The target is the NIF system FeS cluster assembly NifU N-terminal domain-containing protein.

Target sequence: MKLDSMYQEVILDHYKNPHGRGLRDGDAEVHHVNPTCGDEITLRVKYDGSTISDVSYEGQGCSISQASASVLNDLLVGKDLAQAQRIQETFLELMQSKGRIEPDDAMEEVLEDAVAFAGVSKYPARVKCALLSWMAWKDATAQALDGADAEKETTA

Starting binder sequence: SPESSALRRQAKALLRLMKRSGGEYDEKLLAHAERIIEGLRTGELSADEETVRLYEEYAAELRRRMAEREAQ

The two are predicted to dock like this:
């Protein structure tokens, strides 16, 4: 049985039909470039309280980086920050596994379509492609939270 | 079981792909589903009832979608 061959179709579909592409208003914007392959992303995040209300992006790069950004949008929009941080940490664990982790039910429940990237973890350069959008989201979130703190410290 | 759990996880992922695509992958998805269903029938694979049901529903929906496109 060649069960793992179907995950490449999941990745291909996210590449061809990306979710969340197209910059929209947000609380912070960052621009990241992967120096190894030249992939780049501009990403915006929007929060409603502690809940991610939107993630939007534009960029260019390989099919892996673009598909990963689409999956990120599916997973993170609607989550609160703590949930989103757990999702990112789980994805990072998978991507750092060098192909040694077979996603189980618990990991699939957290990562959904992102488990399709398990095989990418065998290739260090492609790992950086898969992580680009996630690192951009982490950075944008940190900036959004800093901006919110600055506004609160402004007194009349 | 580990095998049943892996088949269930794959069914869920492929159902998501089927639902969001406009039929681009239906032939490949059906061939995969039919291979799994045959393996379950022969005993080459084993899975719980819920997982078997998921694959049967998945294959049936794929057949329906493909038949409707063919009849256009």
């Amino acid at each position: 049985m060649k069960l793992d061959s179907m995950y490449q179709e999941v990745i291909l579909d996210h590449y061809k039909n990306p979710h969340g592409r197209g910059l929209r208003d947000g609380d912070a914007e960052v621009h990241h470039v992967n120096p190894t392959c030249g992939d780049e992303i501009t990403l915006r995040v929007k929060y409603d309280g502690s809940t991610i209300s939107d993630v939007s992006y534009e960029g260019q790069g390989c099919s892996i980086s673009q598909a990963s950004a689409s999956v990120l949008n599916d997973l993170l929009v609607g989550k609160d920050l703590a949930q989103a941080q757990r999702i990112q940490e789980t994805f990072l664990e998978l991507m750092q596994s060098k192909g040694r982790i077979e996603p189980d039910d618990a990991m699939e429940e957290v990562l959904e379509d992102a488990v399709a990237f398990a095989g990418v973890s065998k290739y260090p350069a492609r790992v950086k492609c898969a992580l680009l959008s996630w690192m951009a989201w982490k950075d944008a979130t940190a900036q959004a939270l800093d901006g919110a703190d600055a506004e609160k410290e402004t007194t009349a | 079981s580990p095998e049943s759990s892996a088949l269930r996880r794959q069914a869920k992922a492929l159902l998501r792909l089927m639902k969001r695509s406009g039929g681009e992958y239906d032939e490949k998805l059906l061939a995969h589903a039919e291979r799994i269903i045959e393996g379950l029938r022969t005993g080459e694979l084993s899975a719980d009832e819920e997982t078997v049901r998921l694959y049967e529903e998945y294959a049936a929906e794929l057949r329906r979608r493909m038949a409707e496109r063919e009849a256009q």

All structures and binding outcomes described here are computed predictions, not measurements.

## Variant 1: A13N+L29K

The parent, meaning the best design so far, is initially the starting binder. Its Ala13 rests against target Tyr7, and its Leu29 against target Met6. In the presence of A13N+L29K, predicted binding appears greatly diminished. No reliable pose emerges, possibly because both replacements bring polar groups to a nonpolar patch.

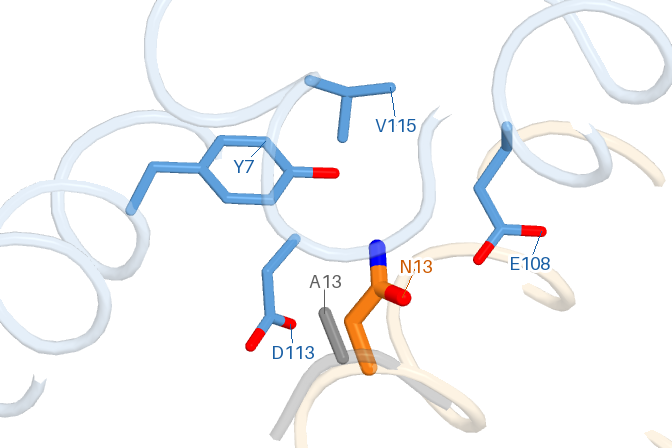
A13N near target Tyr7, Glu108 and Asp113, with the variant laid onto the parent's pose (old side chain gray, new one orange, target residues blue). These views use one predicted model apiece and draw its polar contacts as dashes; the text follows the consensus of the predictions, so the two can differ.

## Variant 2: R16H+K28R

Binder Arg16 forms salt bridges with target Glu108 and Asp113, while binder Lys28 pairs with target Glu9 and contacts Met6. If the binder undergoes R16H+K28R, the complex is predicted to form much less readily. Its geometry is uncertain. Histidine is shorter than arginine and mostly neutral, so it may serve the acidic partners poorly.

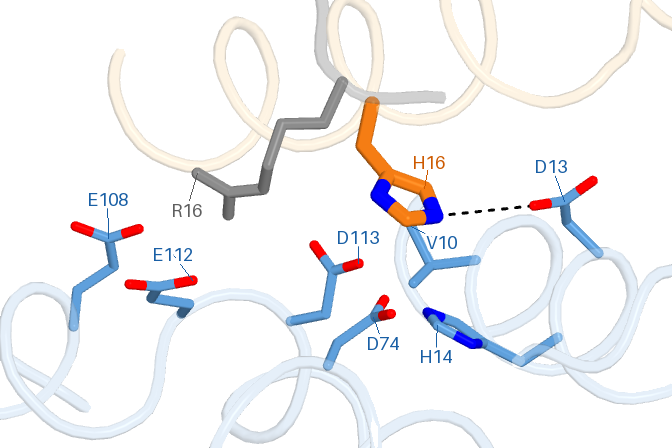
R16H near target Glu108, Glu112 and Asp113.

## Variant 3: L17N+K28Q

Binder Leu17 lies against target Glu9, Val10 and Asp13, and binder Lys28 bridges to Glu9. Predicted binding strength for L17N+K28Q seems far lower than for the parent. The model cannot place the binder with confidence. Losing either the hydrophobic contact or the charge pair could be responsible.

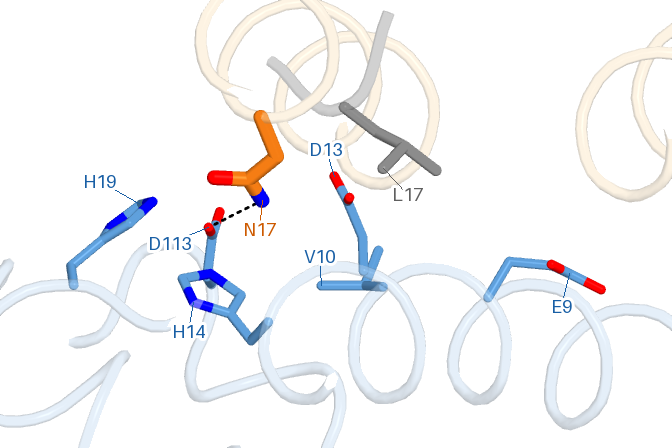
L17N near target Glu9, Val10 and Asp13.

## Variant 4: L7F+Q10Y+E24R

Binder Leu7 grazes target Leu3, which binder Gln10 also contacts. Binder Glu24 pairs with target Lys16 but sits near the like-charged Asp13. If the binder takes on L7F+Q10Y+E24R, its engagement will likely be impaired. Phe7 now meets target Leu3, Tyr10 covers Leu3, Met6 and Tyr7, and binder Arg24 bridges to target Asp13. These apparently favorable contacts do not explain the decline.

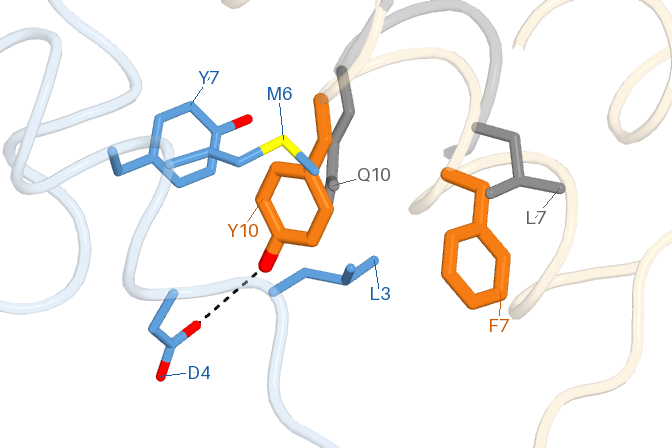
Q10Y and L7F near target Leu3, Asp4, Met6 and Tyr7.

## Variant 5: Q10E+K12R+H32A

Binder Gln10, Lys12 and His32 contact target Leu3, Glu108 and Met6, respectively. With Q10E+K12R+H32A, modelled binding appears diminished, and the pose is unreliable. Glu10 adds negative charge facing an acidic surface, and Ala32 offers less cover for target Met6. Either seems a likelier cause than K12R, which keeps its charge.

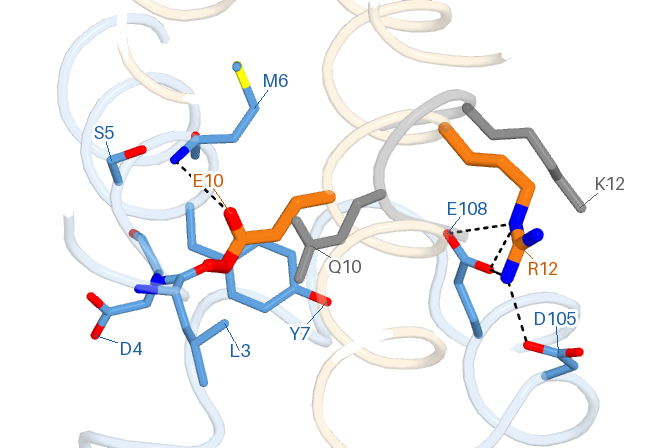
Q10E and K12R near target Leu3, Asp4, Asp105 and Glu108.

## Variant 6: Y25E+H32N

Binder Tyr25 lies across target Glu9 and Asp13, and binder His32 touches target Met6. After Y25E+H32N, the complex is expected to form much less readily. No dependable pose is found. Glu25 may be repelled by the two target carboxylates, and Asn32 may be a poor neighbor for methionine.

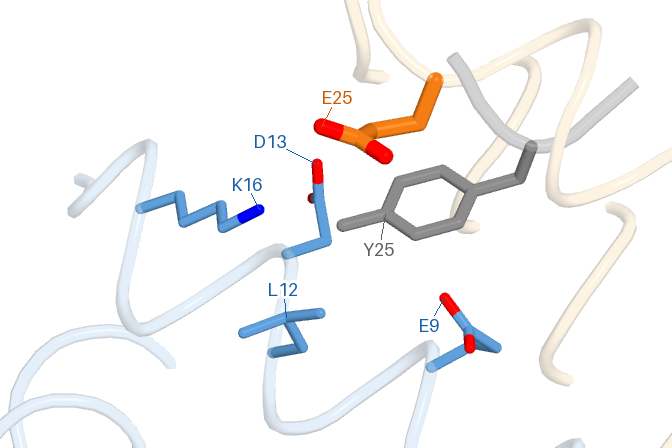
Y25E near target Glu9, Leu12, Asp13 and Lys16.

## Variant 7: A11F+Y25E

Binder Ala11 has no persistent target contact, whereas Tyr25 meets target Glu9 and Asp13. Computed binding strength for A11F+Y25E seems lower than for the parent, and the binder's placement is uncertain. This second decline with Glu25 is consistent with charge repulsion, although Phe11 may contribute.

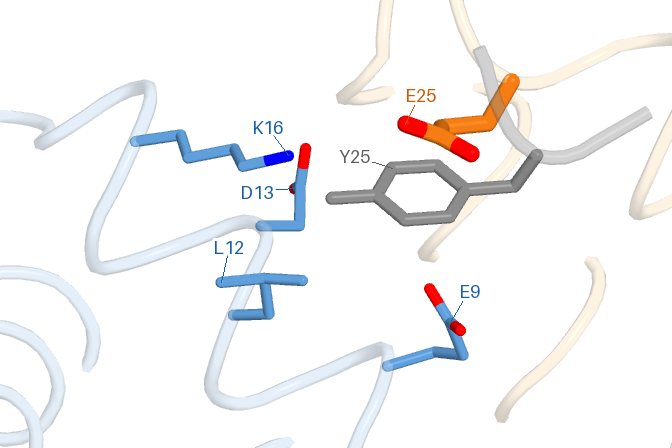
Y25E beside target Glu9, Leu12, Asp13 and Lys16.

## Variant 8: L17K+R20Q+Y25L

Binder Leu17 and Tyr25 both contact target Glu9 and Asp13, with Leu17 also reaching Val10. Binder Arg20 bridges to target Asp13 and Asp113. With L17K+R20Q+Y25L, engagement is predicted to be severely impaired, and no trustworthy pose results. Gln20 cannot form the salt bridges, and Lys17 would put a charge beside nonpolar target Val10; both are plausible costs.

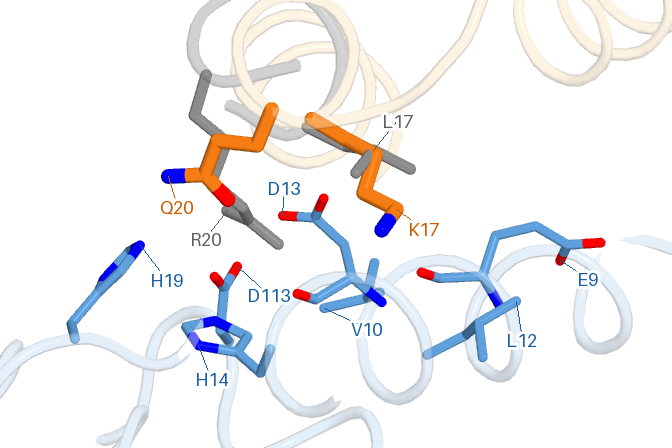
R20Q and L17K near target Val10, Asp13 and Asp113, with the variant laid onto the parent's pose.

## Variant 9: L14F+Y25A

Binder Leu14 contacts target Met6, and binder Tyr25 covers target Glu9 and Asp13. In the presence of L14F+Y25A, predicted binding appears essentially unaffected, so the parent is retained. Phe14 still meets Met6, while Ala25 loses contact. Binder His32 gains a hydrogen bond to target Ser5, and binder Glu24 loses its bridge to target Lys16. The tyrosine seems dispensable here, suggesting that the Y25E variants suffer from more than its removal.

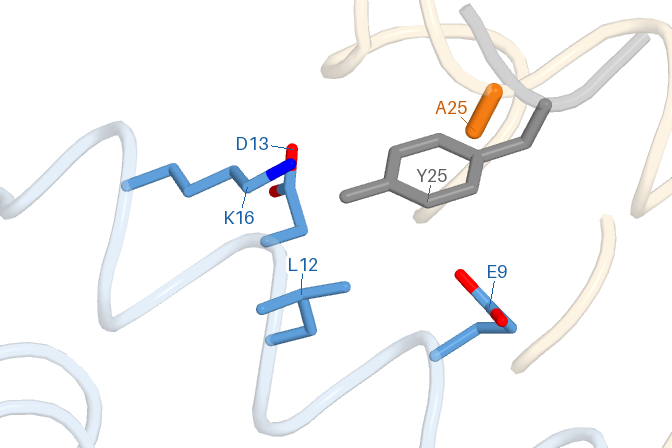
Y25A near target Glu9, Leu12, Asp13 and Lys16.

## Variant 10: L17Y+Y25S+I36V

Binder Leu17 and Tyr25 sit along target Glu9 and Asp13, and binder Ile36 only brushes target Met1 and Leu3. If the binder undergoes L17Y+Y25S+I36V, the complex is predicted to form far less readily. The pose is unresolved. Since a small residue at position 25 is tolerated in variant 9, crowding by Tyr17 is a reasonable suspect.

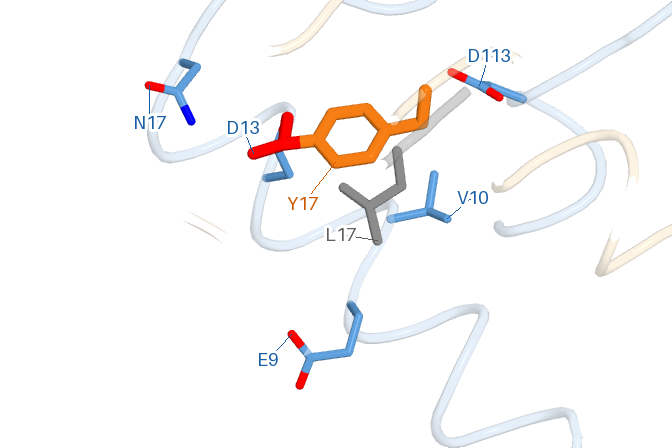
L17Y near target Glu9, Val10 and Asp13.

## Variant 11: Q10R+L17V

Binder Gln10 touches only target Leu3, while binder Leu17 contacts target Glu9, Val10 and Asp13. Predicted binding strength for Q10R+L17V seems far higher than for the parent, and this variant becomes the new parent.

Arg10 lies along target Leu3, Met6 and Tyr7, hydrogen bonds to the Leu3 backbone, and forms salt bridges with Asp4 and Glu102. Val17 keeps the Val10 and Asp13 contacts. Binder Glu24 and His32 gain hydrogen bonds to target Asn17 and Glu9, respectively, while binder Glu24 and Lys28 lose their salt bridges. Arginine probably suits this site because its long stem covers nonpolar residues while its charged tip reaches acids, although its effect is not separated from that of L17V.

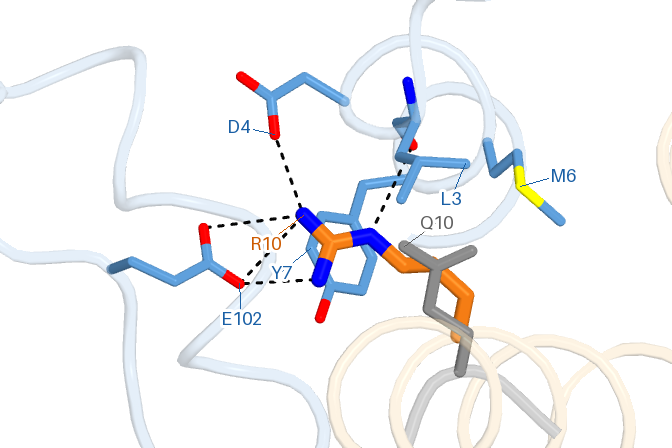
Q10R near target Leu3, Asp4, Met6, Tyr7 and Glu102.

## Variant 12: L7Y+R9G+R10L

Binder Leu7 contacts target Leu3, and binder Arg10 holds the network just described. Binder Arg9 bridges to target Glu102 and Asp105 and hydrogen bonds to the Pro103 backbone. If the binder takes on L7Y+R9G+R10L, its engagement will likely be badly impaired. No credible pose remains. Removing both arginines presumably forfeits their charge pairing, and glycine may also destabilize the first helix.

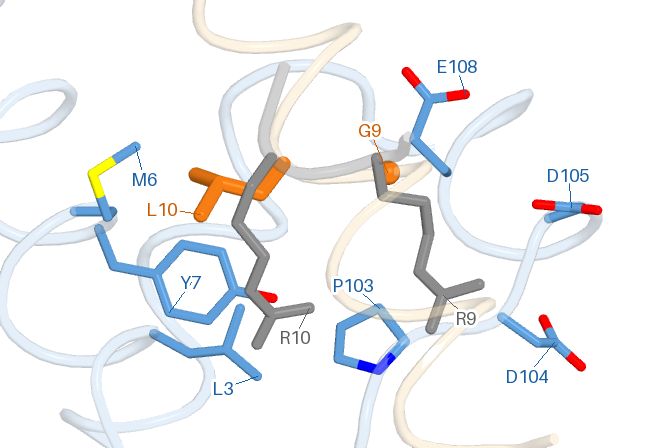
R10L and R9G near target Leu3, Tyr7, Pro103 and Asp105.

## Variant 13: R16K+S21R

Binder Arg16 pairs with target Glu108 and Asp113, whereas binder Ser21 makes no lasting contact. With R16K+S21R, modelled binding appears sharply diminished, and the pose is uncertain. Lysine preserves the charge and position 21 has no contact to lose, so the parent's contacts offer no clear explanation.

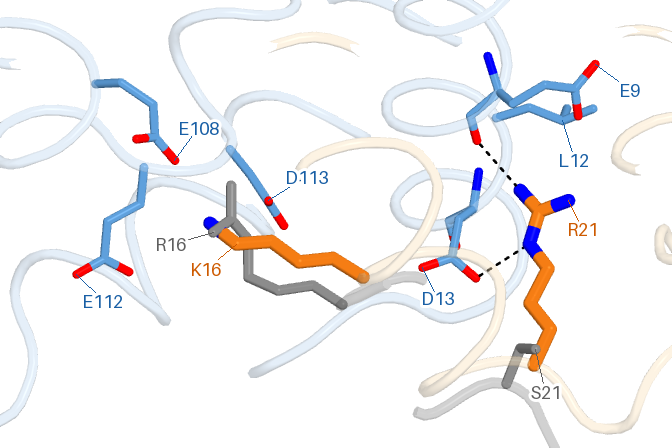
R16K and S21R near target Asp13, Glu108, Glu112 and Asp113.

## Variant 14: K12Q+I36V+E44K

Binder Lys12 bridges to target Glu108, binder Ile36 now touches target Met6, and binder loop residue Glu44 hydrogen bonds to the target Met1 backbone. After K12Q+I36V+E44K, the complex is expected to form much less readily. The binder has no well-defined placement. Neutralizing position 12 may matter, but the other replacements could also disturb contacts.

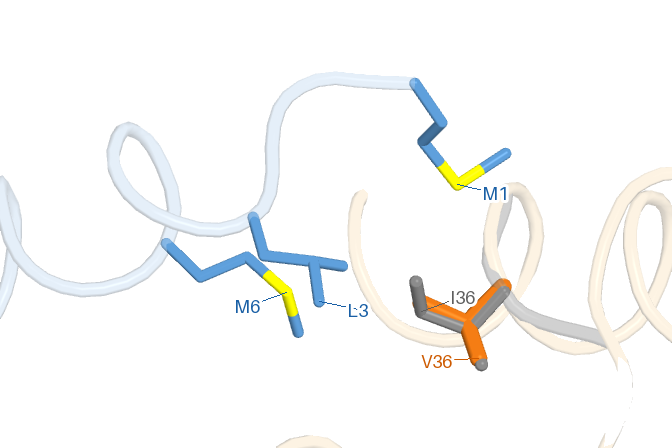
I36V near target Met1, Leu3 and Met6, with the variant laid onto the parent's pose.

## Variant 15: A6L+E24W

Binder Ala6 skims target Leu3 and Glu102, and binder Glu24 hydrogen bonds to target Asn17 while lying near Asp13. Computed binding strength for A6L+E24W seems far lower than for the parent. The binder adopts a different pose, with Leu6 against target Leu3, Met6 and Tyr7, and Trp24 glancing off target Arg24. Leu6 may compete for the patch that binder Arg10 occupies in the parent.

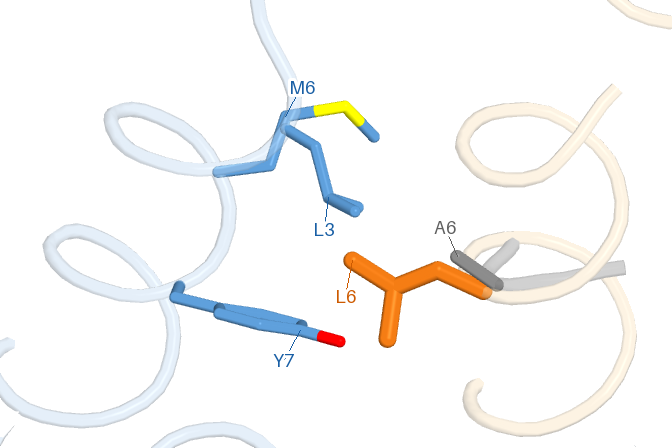
A6L near target Leu3, Met6 and Tyr7, with the parent laid onto the variant's pose.

## Variant 16: K12R+E24T

Binder Lys12 pairs with target Glu108, and binder Glu24 sits by target Asn17 and Asp13. If the binder takes on K12R+E24T, its engagement will likely be enhanced. This variant becomes the parent.

Arg12 bridges to both target Asp105 and Glu108, while binder Arg16 gives up Glu108. Thr24 has no regular target contact. The gain could reflect arginine's broader charged group, relief of repulsion from target Asp13, or both. It also suggests that K12R is not the main liability in variant 5.

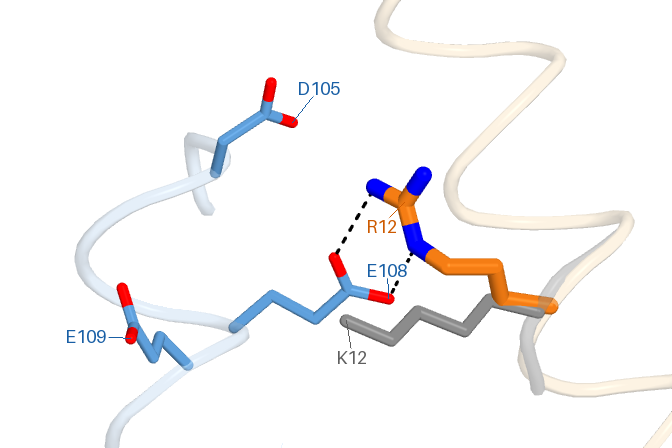
K12R near target Asp105, Glu108 and Glu109.

## Variant 17: R16K+Y25H+H32F

Binder Arg16 bridges to target Asp113, and binder Tyr25 contacts target Glu9, Leu12 and Asp13. Binder His32 touches target Met6 and hydrogen bonds to Glu9. In the presence of R16K+Y25H+H32F, predicted binding appears enhanced, and all three replacements are carried forward.

Binder Lys16 retains the Asp113 bridge. His25 hydrogen bonds to target Glu9 while still contacting Leu12 and Asp13, and Phe32 covers Leu3 and Met6. Binder Ala13 shifts from target Tyr7 to Met6, which binder Val17 now also reaches. Fuller burial of Met6 may help, though no replacement is tested alone. The contrast with variant 13 suggests that S21R is at fault there, or that lysine suffices once binder Arg12 serves target Glu108.

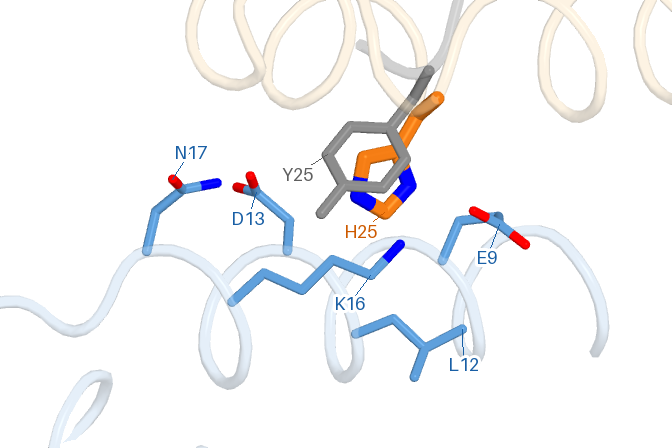
Y25H near target Glu9, Leu12 and Asp13.

## Variant 18: R35T+L45Y

Binder Arg35 hydrogen bonds to target Ser5, and binder loop residue Leu45 has no stable target contact. If the binder undergoes R35T+L45Y, the complex is predicted to form about as readily, so the parent is kept. Thr35 contacts target Lys2, Tyr45 just reaches it, and binder Glu44 gains a salt bridge to it. These peripheral gains may simply offset the lost hydrogen bond.

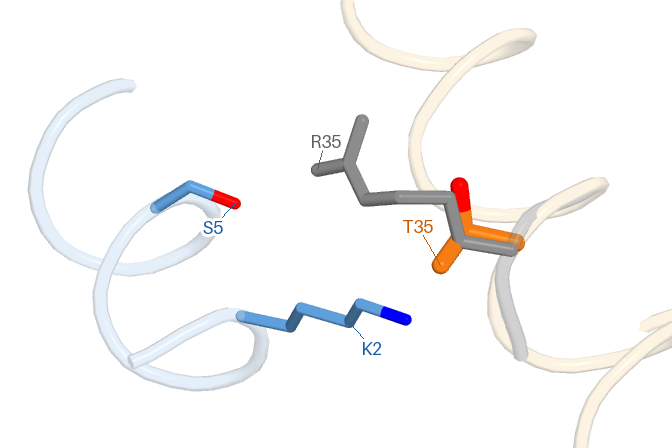
R35T near target Lys2 and Ser5.

## Final design and target preferences

The best design is variant 17, carrying Q10R+K12R+R16K+L17V+E24T+Y25H+H32F. Its interface is modelled with confidence, and its predicted binding is far better than that of the starting binder.

Final binder sequence: SPESSALRRRARALLKVMKRSGGTHDEKLLAFAERIIEGLRTGELSADEETVRLYEEYAAELRRRMAEREAQ

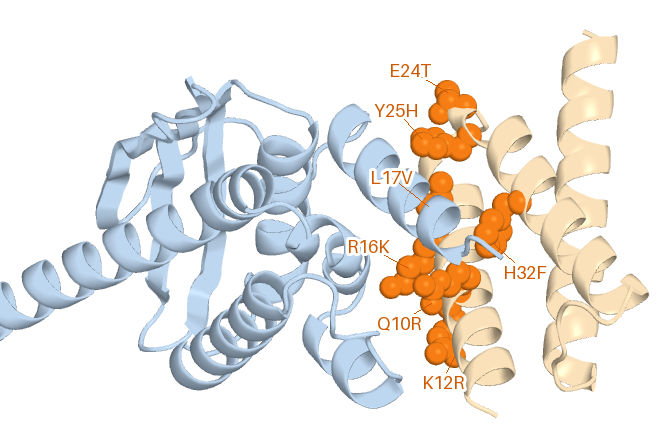
The final complex, with the target pale blue, the binder pale orange and side chains that differ from the start as orange spheres.

The predictions favor a nonpolar center flanked by positive charge. Binder Leu7, Ala13, Leu14, Val17, Leu29 and Phe32 cover the target's Leu3, Met6 and Val10. Compact hydrophobic residues appear to suit positions 13 and 17, while positions 14 and 32 accommodate phenylalanine.

Along the binder's first helix, the favored residues are arginine at 9, 10, 12 and 20 and a long basic side chain at 16. Together they engage target Asp4, Asp13, Glu102, Asp105, Glu108 and Asp113, with Arg10 also spanning the nonpolar patch. On the second helix, the best design has a small neutral residue at 24 and a histidine at 25 that hydrogen bonds to target Glu9.

The predictions disfavor acids at binder positions 10 and 25, loss of the first helix's positive charges, polar replacements at 13, 17 and 29, small residues at 32, and bulk at 6, 17 or 24. Because every variant combines replacements, these position-specific preferences remain inferences.